# Recognition of YoeB by a nanobody

The target is the putative bacterial mRNA interferase YoeB.

Target sequence: MKARFSALAWEDYEYWQQTDHKILRRINDLIADIQKHPTQGIGRPLPLREKLAGCWVRRISAEHRLVYCEMGGEVVLLQLRQHYRKPDHSTE

Starting nanobody, numbered sequentially along the chain: QVQLVESGGGLVQAGGSLRLSCGASGTSVSSVNTGWYRQASGKQRELVASILVNGAIIYADSVKGRFTISRDNAKNTVYLQMNSLKPEDTAVYYCKASKITDSRTVDYWGQGTQVTVSS

Backbone model:
Amino acid sequence: MKARFSALAWEDYEYWQQTDHKILRRINDLIADIQKHPTQGIGRPLPLREKLAGCWVRRISAEHRLVYCEMGGEVVLLQLRQHYRKPDHSTE
Amino acid sequence: QVQLVESGGGLVQAGGSLRLSCGASGTSVSSVNTGWYRQASGKQRELVASILVNGAIIYADSVKGRFTISRDNAKNTVYLQMNSLKPEDTAVYYCKASKITDSRTVDYWGQGTQVTVSS
């Protein structure tokens, strides 16, 4: 399955390229696994609900999560750093 | 030593197409993240498209739907197919490869190829 980065996910990816190569390697492994099986595999995939139905979270490390969605037959990577955030709310 | 050579640039009319090639030596394109960046006169270099080792892709919003990045491992080359070209696409286009090792990430840049889109 093809994977694409959102702008935020790409910023996070570039951050890891400059900051921590071990985390970057973990992220690359997670992306490859998501492309093979979007809802199963490494990183303890957890489905999100409601407004984020079709989106998933996988664990990068204790502090960091990979957030992604399946949209239109592709995987869209939304966030690769920190815990997931609600992307449609700026006030909460 | 890793070297990248861009080719395929040139002058083209608006609405036309070009295909850029980034030929690699000293590394396999299958083992590095490879991307295209562009720099218009007087502006900062910006991402156009990138393809990662695992095949994940990013496009800049300004080129999404018009440009396609692809990788040919047998020819050790990464391509940028540019369709529906606009004068705003005029820039020097650079190939970048990023090799991730156990201890760091190393970036390599090509010398660039000029793309000029005339109205």
């Amino acid at each position: 399955m093809k994977a694409r980065f959102s702008a935020l996910a790409w910023e996070d990816y570039e951050y890891w390229q400059q900051t921590d190569h071990k985390i970057l390697r973990r992220i690359n492994d997670l992306i490859a696994d998501i492309q093979k099986h979007p809802t199963q595999g490494i990183g303890r995939p957890l489905p999100l609900r409601e407004k984020l139905a079709g989106c998933w979270v996988r664990r990068i490390s204790a502090e960091h999560r990979l957030v992604y969605c399946e949209m239109g037959g592709e995987v869209v990577l939304l966030q690769l750093r920190q815990h997931y955030r609600k992307p449609d709310h700026s006030t909460e | 030593q890793v070297q990248l050579v861009e080719s395929g640039g040139g002058l083209v009319q608006a609405g036309g197409s070009l295909r850029l090639s980034c030929g690699a030596s000293g590394t396999s394109v299958s083992s590095v993240n490879t991307g295209w960046y562009r720099q218009a006169s007087g502006k900062q270099r910006e991402l156009v498209a990138s393809i990662l080792v695992n095949g994940a892709i990013i496009y800049a919003d300004s080129v999404k739907g018009r440009f396609t990045i692809s990788r040919d491992n047998a020819k050790n080359t990464v391509y940028l197919q540019m369709n529906s070209l606009k004068p705003e696409d005029t820039a020097v286009y650079y190939c970048k490869a990023s090799k991730i090792t156990d201890s760091r990430t190393v970036d390599y840049w090509g010398q660039g190829t000029q793309v000029t889109v005339s109205s």

All structures and effects described here come from computation, and none has been measured in the laboratory.

## 1. Ala56 to Val and Ile57 to Thr

The first design changes two neighbours in the nanobody's CDR2, Ala56 to Val and Ile57 to Thr. Their original contacts are unknown, because the starting nanobody cannot be placed reliably on the target. Predicted affinity is lower, and the start remains the parent sequence. The variant has no dependable binding mode either, so contacts offer no explanation.

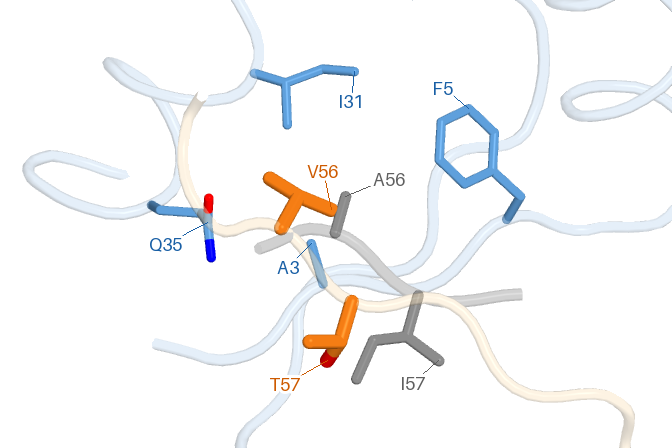
Ala56 to Val and Ile57 to Thr near target Ala3, Phe5, Ile31 and Gln35, with old side chains in gray, new ones in orange and target residues in blue. Throughout, dashed lines are the polar contacts of just the one model drawn; a bond that most other predictions lack is treated as absent in the text.

## 2. Ser98 to Ile

In CDR3, Ser98 to Ile replaces a small polar residue, whose partners are undefined, with a branched hydrocarbon. The design has lower predicted affinity and is set aside. Its position on the target is too uncertain to suggest a cause.

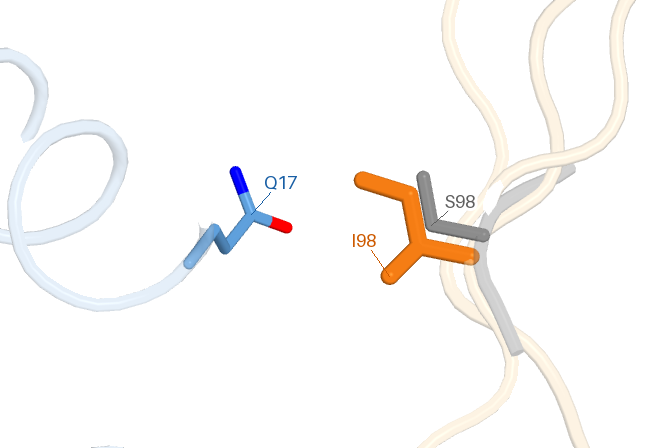
Ser98 to Ile, shown with target Gln17.

## 3. Ile58 to Trp

Ile58 to Trp puts the largest aromatic side chain at a CDR2 position with no established contacts. Predicted affinity falls below that of the parent sequence, and the change is dropped. An indole offers ample surface for packing, but no well-defined complex emerges.

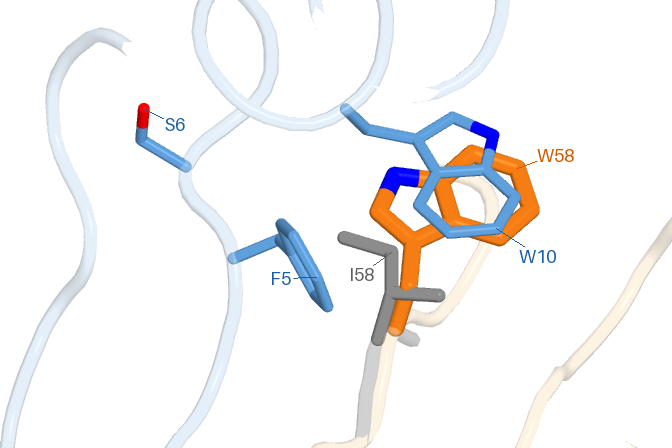
Ile58 to Trp beside target Phe5, Ser6 and Trp10.

## 4. Ala56 to Val and Thr105 to Ser

This design pairs Ala56 to Val in CDR2 with Thr105 to Ser, which removes a methyl group in CDR3. Neither original residue has a known partner. Together the changes lower predicted affinity, and neither is kept. With the placement still unresolved, the loss cannot be traced to either site.

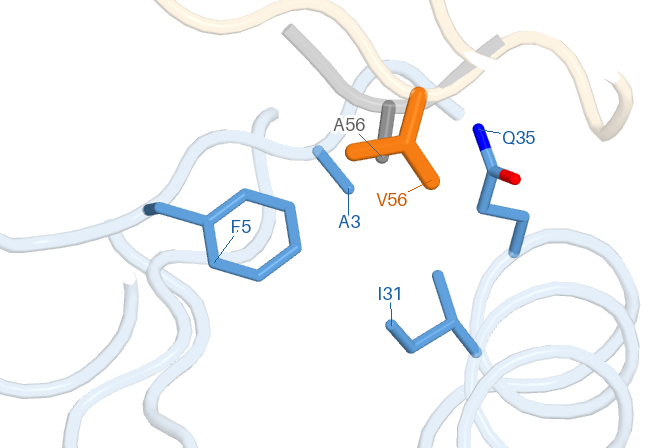
Ala56 to Val among target Ala3, Phe5, Ile31 and Gln35.

## 5. Asn33 to Thr and Tyr59 to Phe

Asn33 to Thr removes an amide from CDR1, while Tyr59 to Phe removes a hydroxyl from CDR2. What these groups touch in the parent sequence is uncertain. The result is lower predicted affinity, so both original residues stay. No trustworthy complex is available to show why.

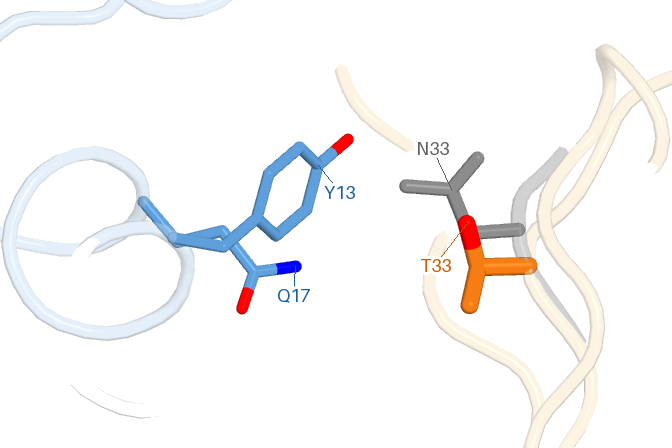
Asn33 to Thr with target Tyr13 and Gln17.

## 6. Ala56 to Val

Here Ala56 to Val is made alone, with the alanine's contacts still undefined. Predicted affinity is again lower, and the parent sequence stands. The variant cannot be placed with confidence, but it shows that valine is unfavourable by itself in this background. The accompanying changes in designs 1 and 4 therefore need not have been harmful.

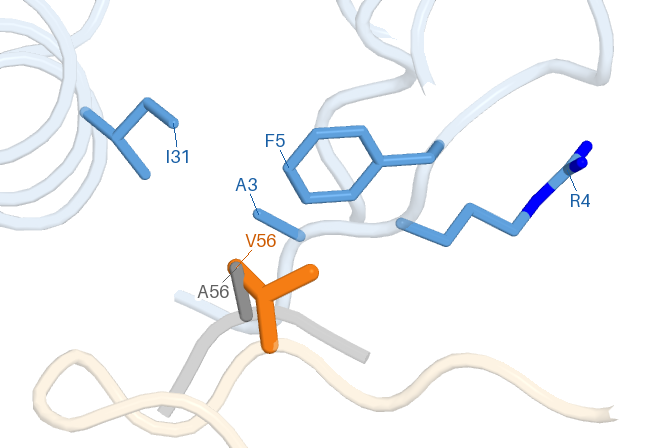
Ala56 to Val near target Ala3, Arg4, Phe5 and Ile31.

## 7. Asn54 to Thr and Ile58 to Phe

Two CDR2 residues without assigned contacts change together, Asn54 to Thr and Ile58 to Phe. Predicted affinity is higher, and this design becomes the parent sequence.

A defined interface now appears. Binder Thr54 rests against target Ile31 and Ala32 and makes a backbone hydrogen bond with Gln35 of the same helix. Binder Phe58 lies against target Phe5 and Trp10. Threonine's methyl group plausibly suits the aliphatic helix surface, and a phenyl ring the aromatic patch, although the contributions of the two changes cannot be separated.

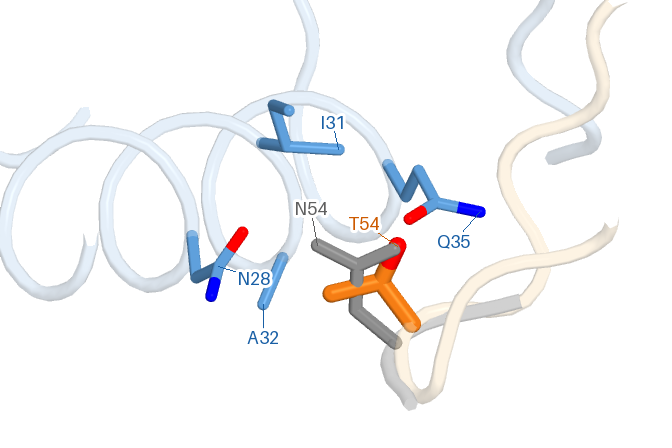
Asn54 to Thr beside target Asn28, Ile31, Ala32 and Gln35.

## 8. Asp107 to Asn

Asp107 to Asn neutralizes a CDR3 residue that makes no consistent contact with the target. Predicted affinity is essentially unchanged, and the parent sequence keeps its aspartate. The asparagine also finds no lasting partner, which suggests that charge here matters little to recognition.

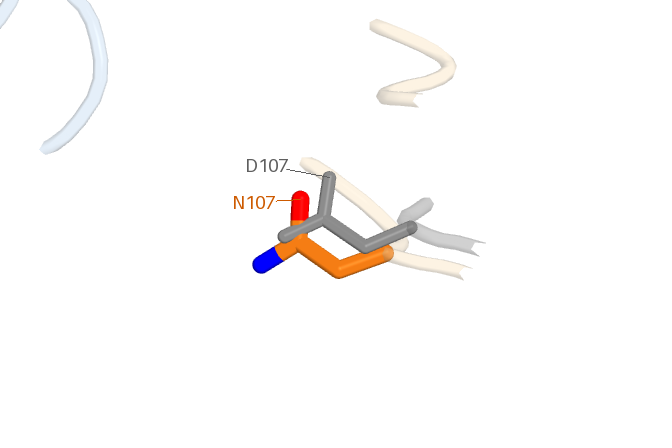
Asp107 to Asn, with no target residue near enough to be drawn.

## 9. Ala56 to Gly

Binder Ala56 sits against Ala3 and Phe5 on a target strand, and Ala56 to Gly deletes its methyl group. Predicted affinity is far lower, so alanine is retained. The variant no longer adopts a reliable binding mode. Lost packing and a more flexible backbone may both contribute. Since valine was also unfavourable in the starting background, the site seems to suit a side chain of about alanine's size.

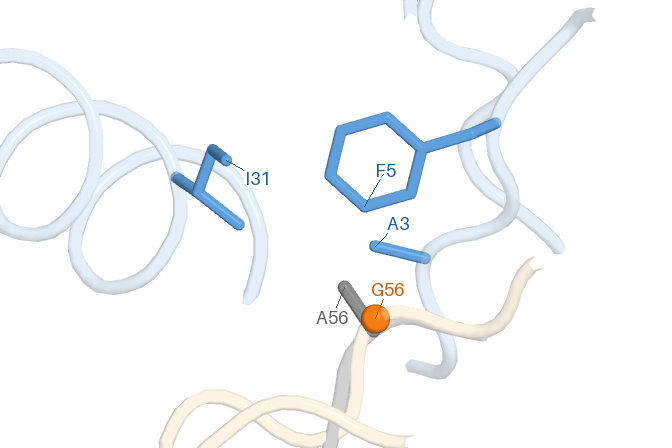
Ala56 to Gly with target Ala3, Phe5 and Ile31.

## 10. Ser50 to Leu

Ser50 to Leu enlarges a CDR2 residue that touches target Trp10. The change lowers predicted affinity sharply and is discarded. The nanobody's placement becomes uncertain, possibly because leucine needs more room than the tryptophan leaves. A hydrophobic group generally helps beside an aromatic ring only if it fits.

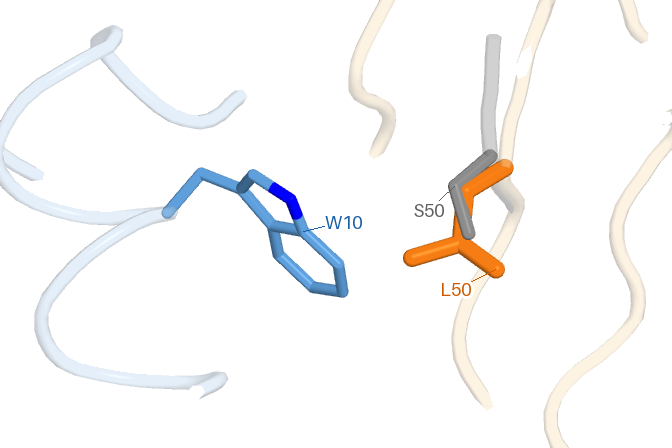
Ser50 to Leu next to target Trp10.

## 11. Thr54 to Asp

In the parent sequence, Thr54 contacts target Ile31 and Ala32 and has a backbone hydrogen bond with target Gln35. Thr54 to Asp introduces a negative charge there. Predicted affinity is much lower, and threonine stays. No dependable complex remains to inspect, but a likely reason is the cost of stripping water from a carboxylate to set it against nonpolar side chains.

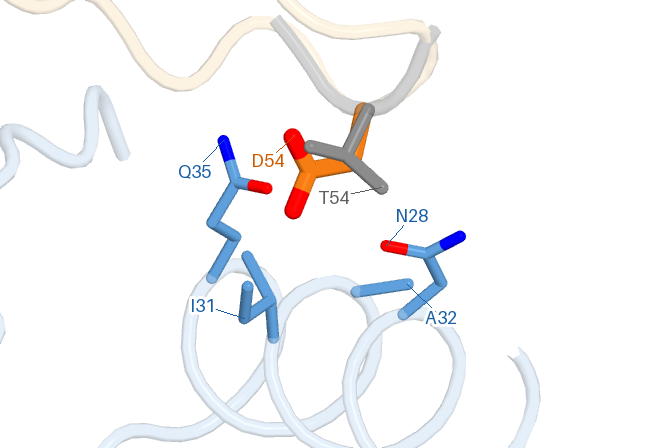
Thr54 to Asp, overlaid on the pose of the parent sequence, with target Asn28, Ile31, Ala32 and Gln35.

## 12. Asp102 to Gly and Arg104 to Ile

In CDR3, Asp102 forms a salt bridge with target Arg25, and Arg104 grazes target His21. Asp102 to Gly and Arg104 to Ile remove both charges. This design has lower predicted affinity and is not carried forward.

Binder Gly102 makes a backbone hydrogen bond with target Arg25, while binder Ile104 and Ser103 each make one with target His21. These bonds may fail to repay the lost salt bridge and the added flexibility of glycine, though neither change is tested alone.

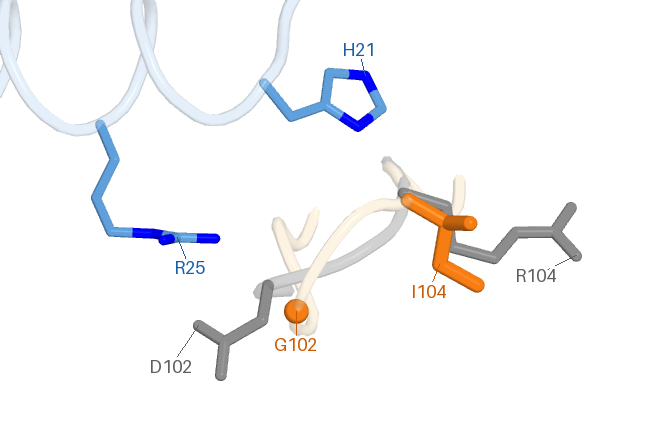
Asp102 to Gly and Arg104 to Ile near target His21 and Arg25.

## 13. Thr105 to Val

Thr105 in CDR3 makes only glancing contact with target His21. Thr105 to Val exchanges its hydroxyl for a methyl while preserving the branched shape. Predicted affinity is far higher, making this the new parent sequence.

Val105 packs against Gln17 and His21 on the target's helical surface, and binder Thr101 gains a backbone hydrogen bond with target Arg25. Valine is easier to bury than threonine, which probably lets the loop settle more closely. Even polar target residues offer carbon atoms and flat faces for such packing.

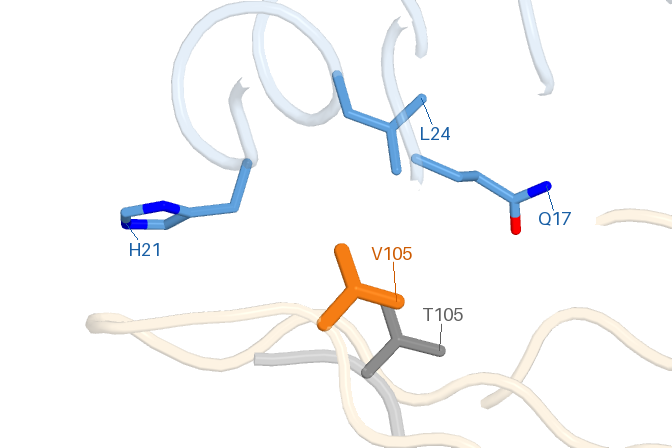
Thr105 to Val with target Gln17, His21 and Leu24.

## 14. Ala56 to Val and Phe58 to Tyr

Binder Ala56 touches target Ala3 and Phe5, and binder Phe58 touches target Phe5 and Trp10. Both grow in this design, through Ala56 to Val and Phe58 to Tyr. Predicted affinity drops far below that of the parent sequence, which is retained.

Val56 additionally reaches target Arg4, Tyr58 keeps the same aromatic partners, and binder Asn33 gains a hydrogen bond to target Gln17. However, binder Ile57 loses its backbone-to-backbone hydrogen bond with target Ala3, and binder Thr54 loses contact with target Ala32. The added bulk may prise CDR2 out of its close fit. That would agree with valine's effect in design 6, but the tyrosine hydroxyl could also contribute.

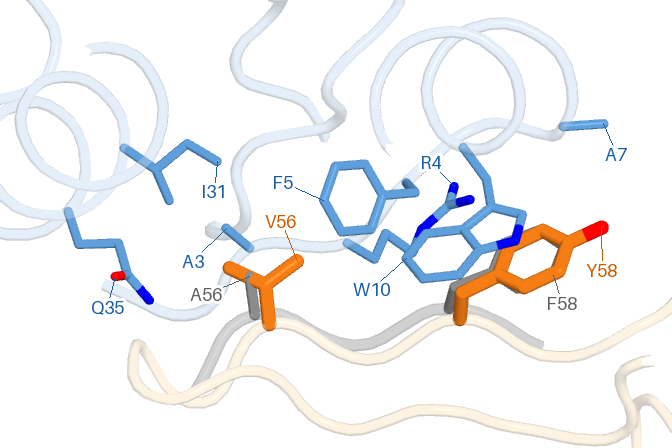
Ala56 to Val and Phe58 to Tyr among target residues including Ala3, Arg4, Phe5 and Trp10.

## 15. Leu52 to Val

Leu52 in CDR2 meets an aromatic cluster formed by target Phe5, Trp10 and Tyr13. Leu52 to Val shortens it by one carbon. Much higher predicted affinity follows, and the design takes over as the parent sequence.

Val52 keeps the same partners, and the new contacts arise elsewhere. Binder Asn33 now packs against target Tyr13 and hydrogen bonds to target Gln17, while binder Val53 reaches target Asn28. The shorter side chain apparently allows CDR1 and CDR2 to approach more closely without giving up hydrophobic contact.

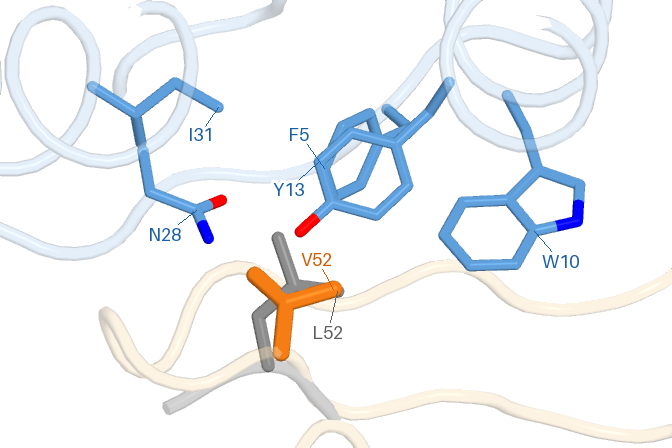
Leu52 to Val with target Phe5, Trp10, Tyr13, Asn28 and Ile31.

## 16. Ser50 to Asn and Phe58 to Leu

Binder Ser50 borders target Trp10, and binder Phe58 now spans target Phe5, Ser6 and Trp10. With Ser50 to Asn and Phe58 to Leu, predicted affinity is lower, and both changes are rejected.

Asn50 still touches target Trp10, while Leu58 keeps target Phe5 and Trp10 but no longer reaches Ser6. Leucine may cover this patch less well than a flat ring, or asparagine may crowd the tryptophan, as proposed for leucine in design 10. The paired changes leave both explanations open.

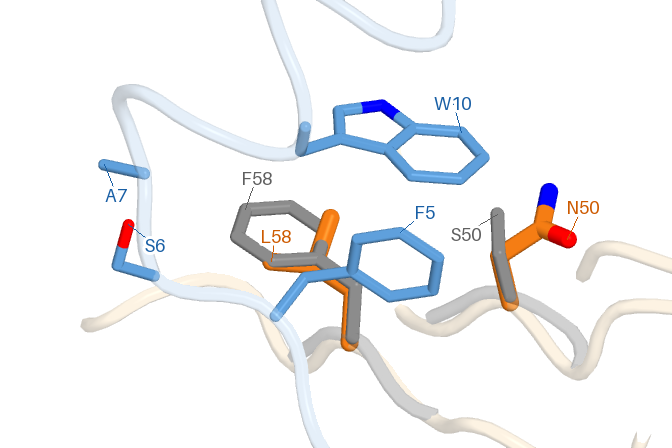
Ser50 to Asn and Phe58 to Leu beside target Phe5, Ser6, Ala7 and Trp10.

## What YoeB wants from a binder

Design 15 is the best overall, with a confidently modelled interface and far higher predicted affinity than the start. It carries Leu52 to Val, Asn54 to Thr, Ile58 to Phe and Thr105 to Val.

Final sequence: QVQLVESGGGLVQAGGSLRLSCGASGTSVSSVNTGWYRQASGKQRELVASIVVTGAIFYADSVKGRFTISRDNAKNTVYLQMNSLKPEDTAVYYCKASKITDSRVVDYWGQGTQVTVSS

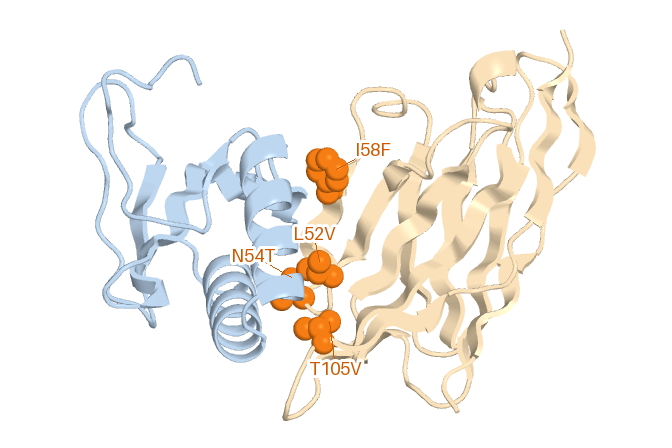
The whole final complex, with the target in pale blue, the binder in pale orange and side chains that differ from the start as orange spheres.

CDR2 carries much of the modelled interface. Around the target's Phe5, Trp10 and Tyr13 cluster, the predictions favor a compact hydrophobe at binder position 52, a phenyl ring at 58 and a small serine at 50, with framework Leu47 also touching Trp10. They favor alanine at 56, next to the backbone hydrogen bonds between binder Ile57 and target Ala3 and Phe5. Neutral threonine at 54 suits the target helix, where it packs against Asn28, Ile31 and Ala32 and hydrogen bonds to Gln35.

In CDR3, the predictions favor valine at 105 against target Gln17 and His21. Binder Ile100 adds packing with target His21, Leu24 and Arg25, and binder residues 101 to 103 make backbone hydrogen bonds with Arg25 or His21. From CDR1, Asn33 supplies hydrogen bonds to target Tyr13 and Gln17.

The single changes to avoid are leucine at 50, aspartate at 54 and glycine at 56, along with valine at 56, tryptophan at 58 and isoleucine at 98 in the starting background. Replacing Asp102 and Arg104 together with glycine and isoleucine is also disfavored. Overall, the predictions favor closely fitting, mostly nonpolar side chains that leave the binder's backbone room to hydrogen bond with the target.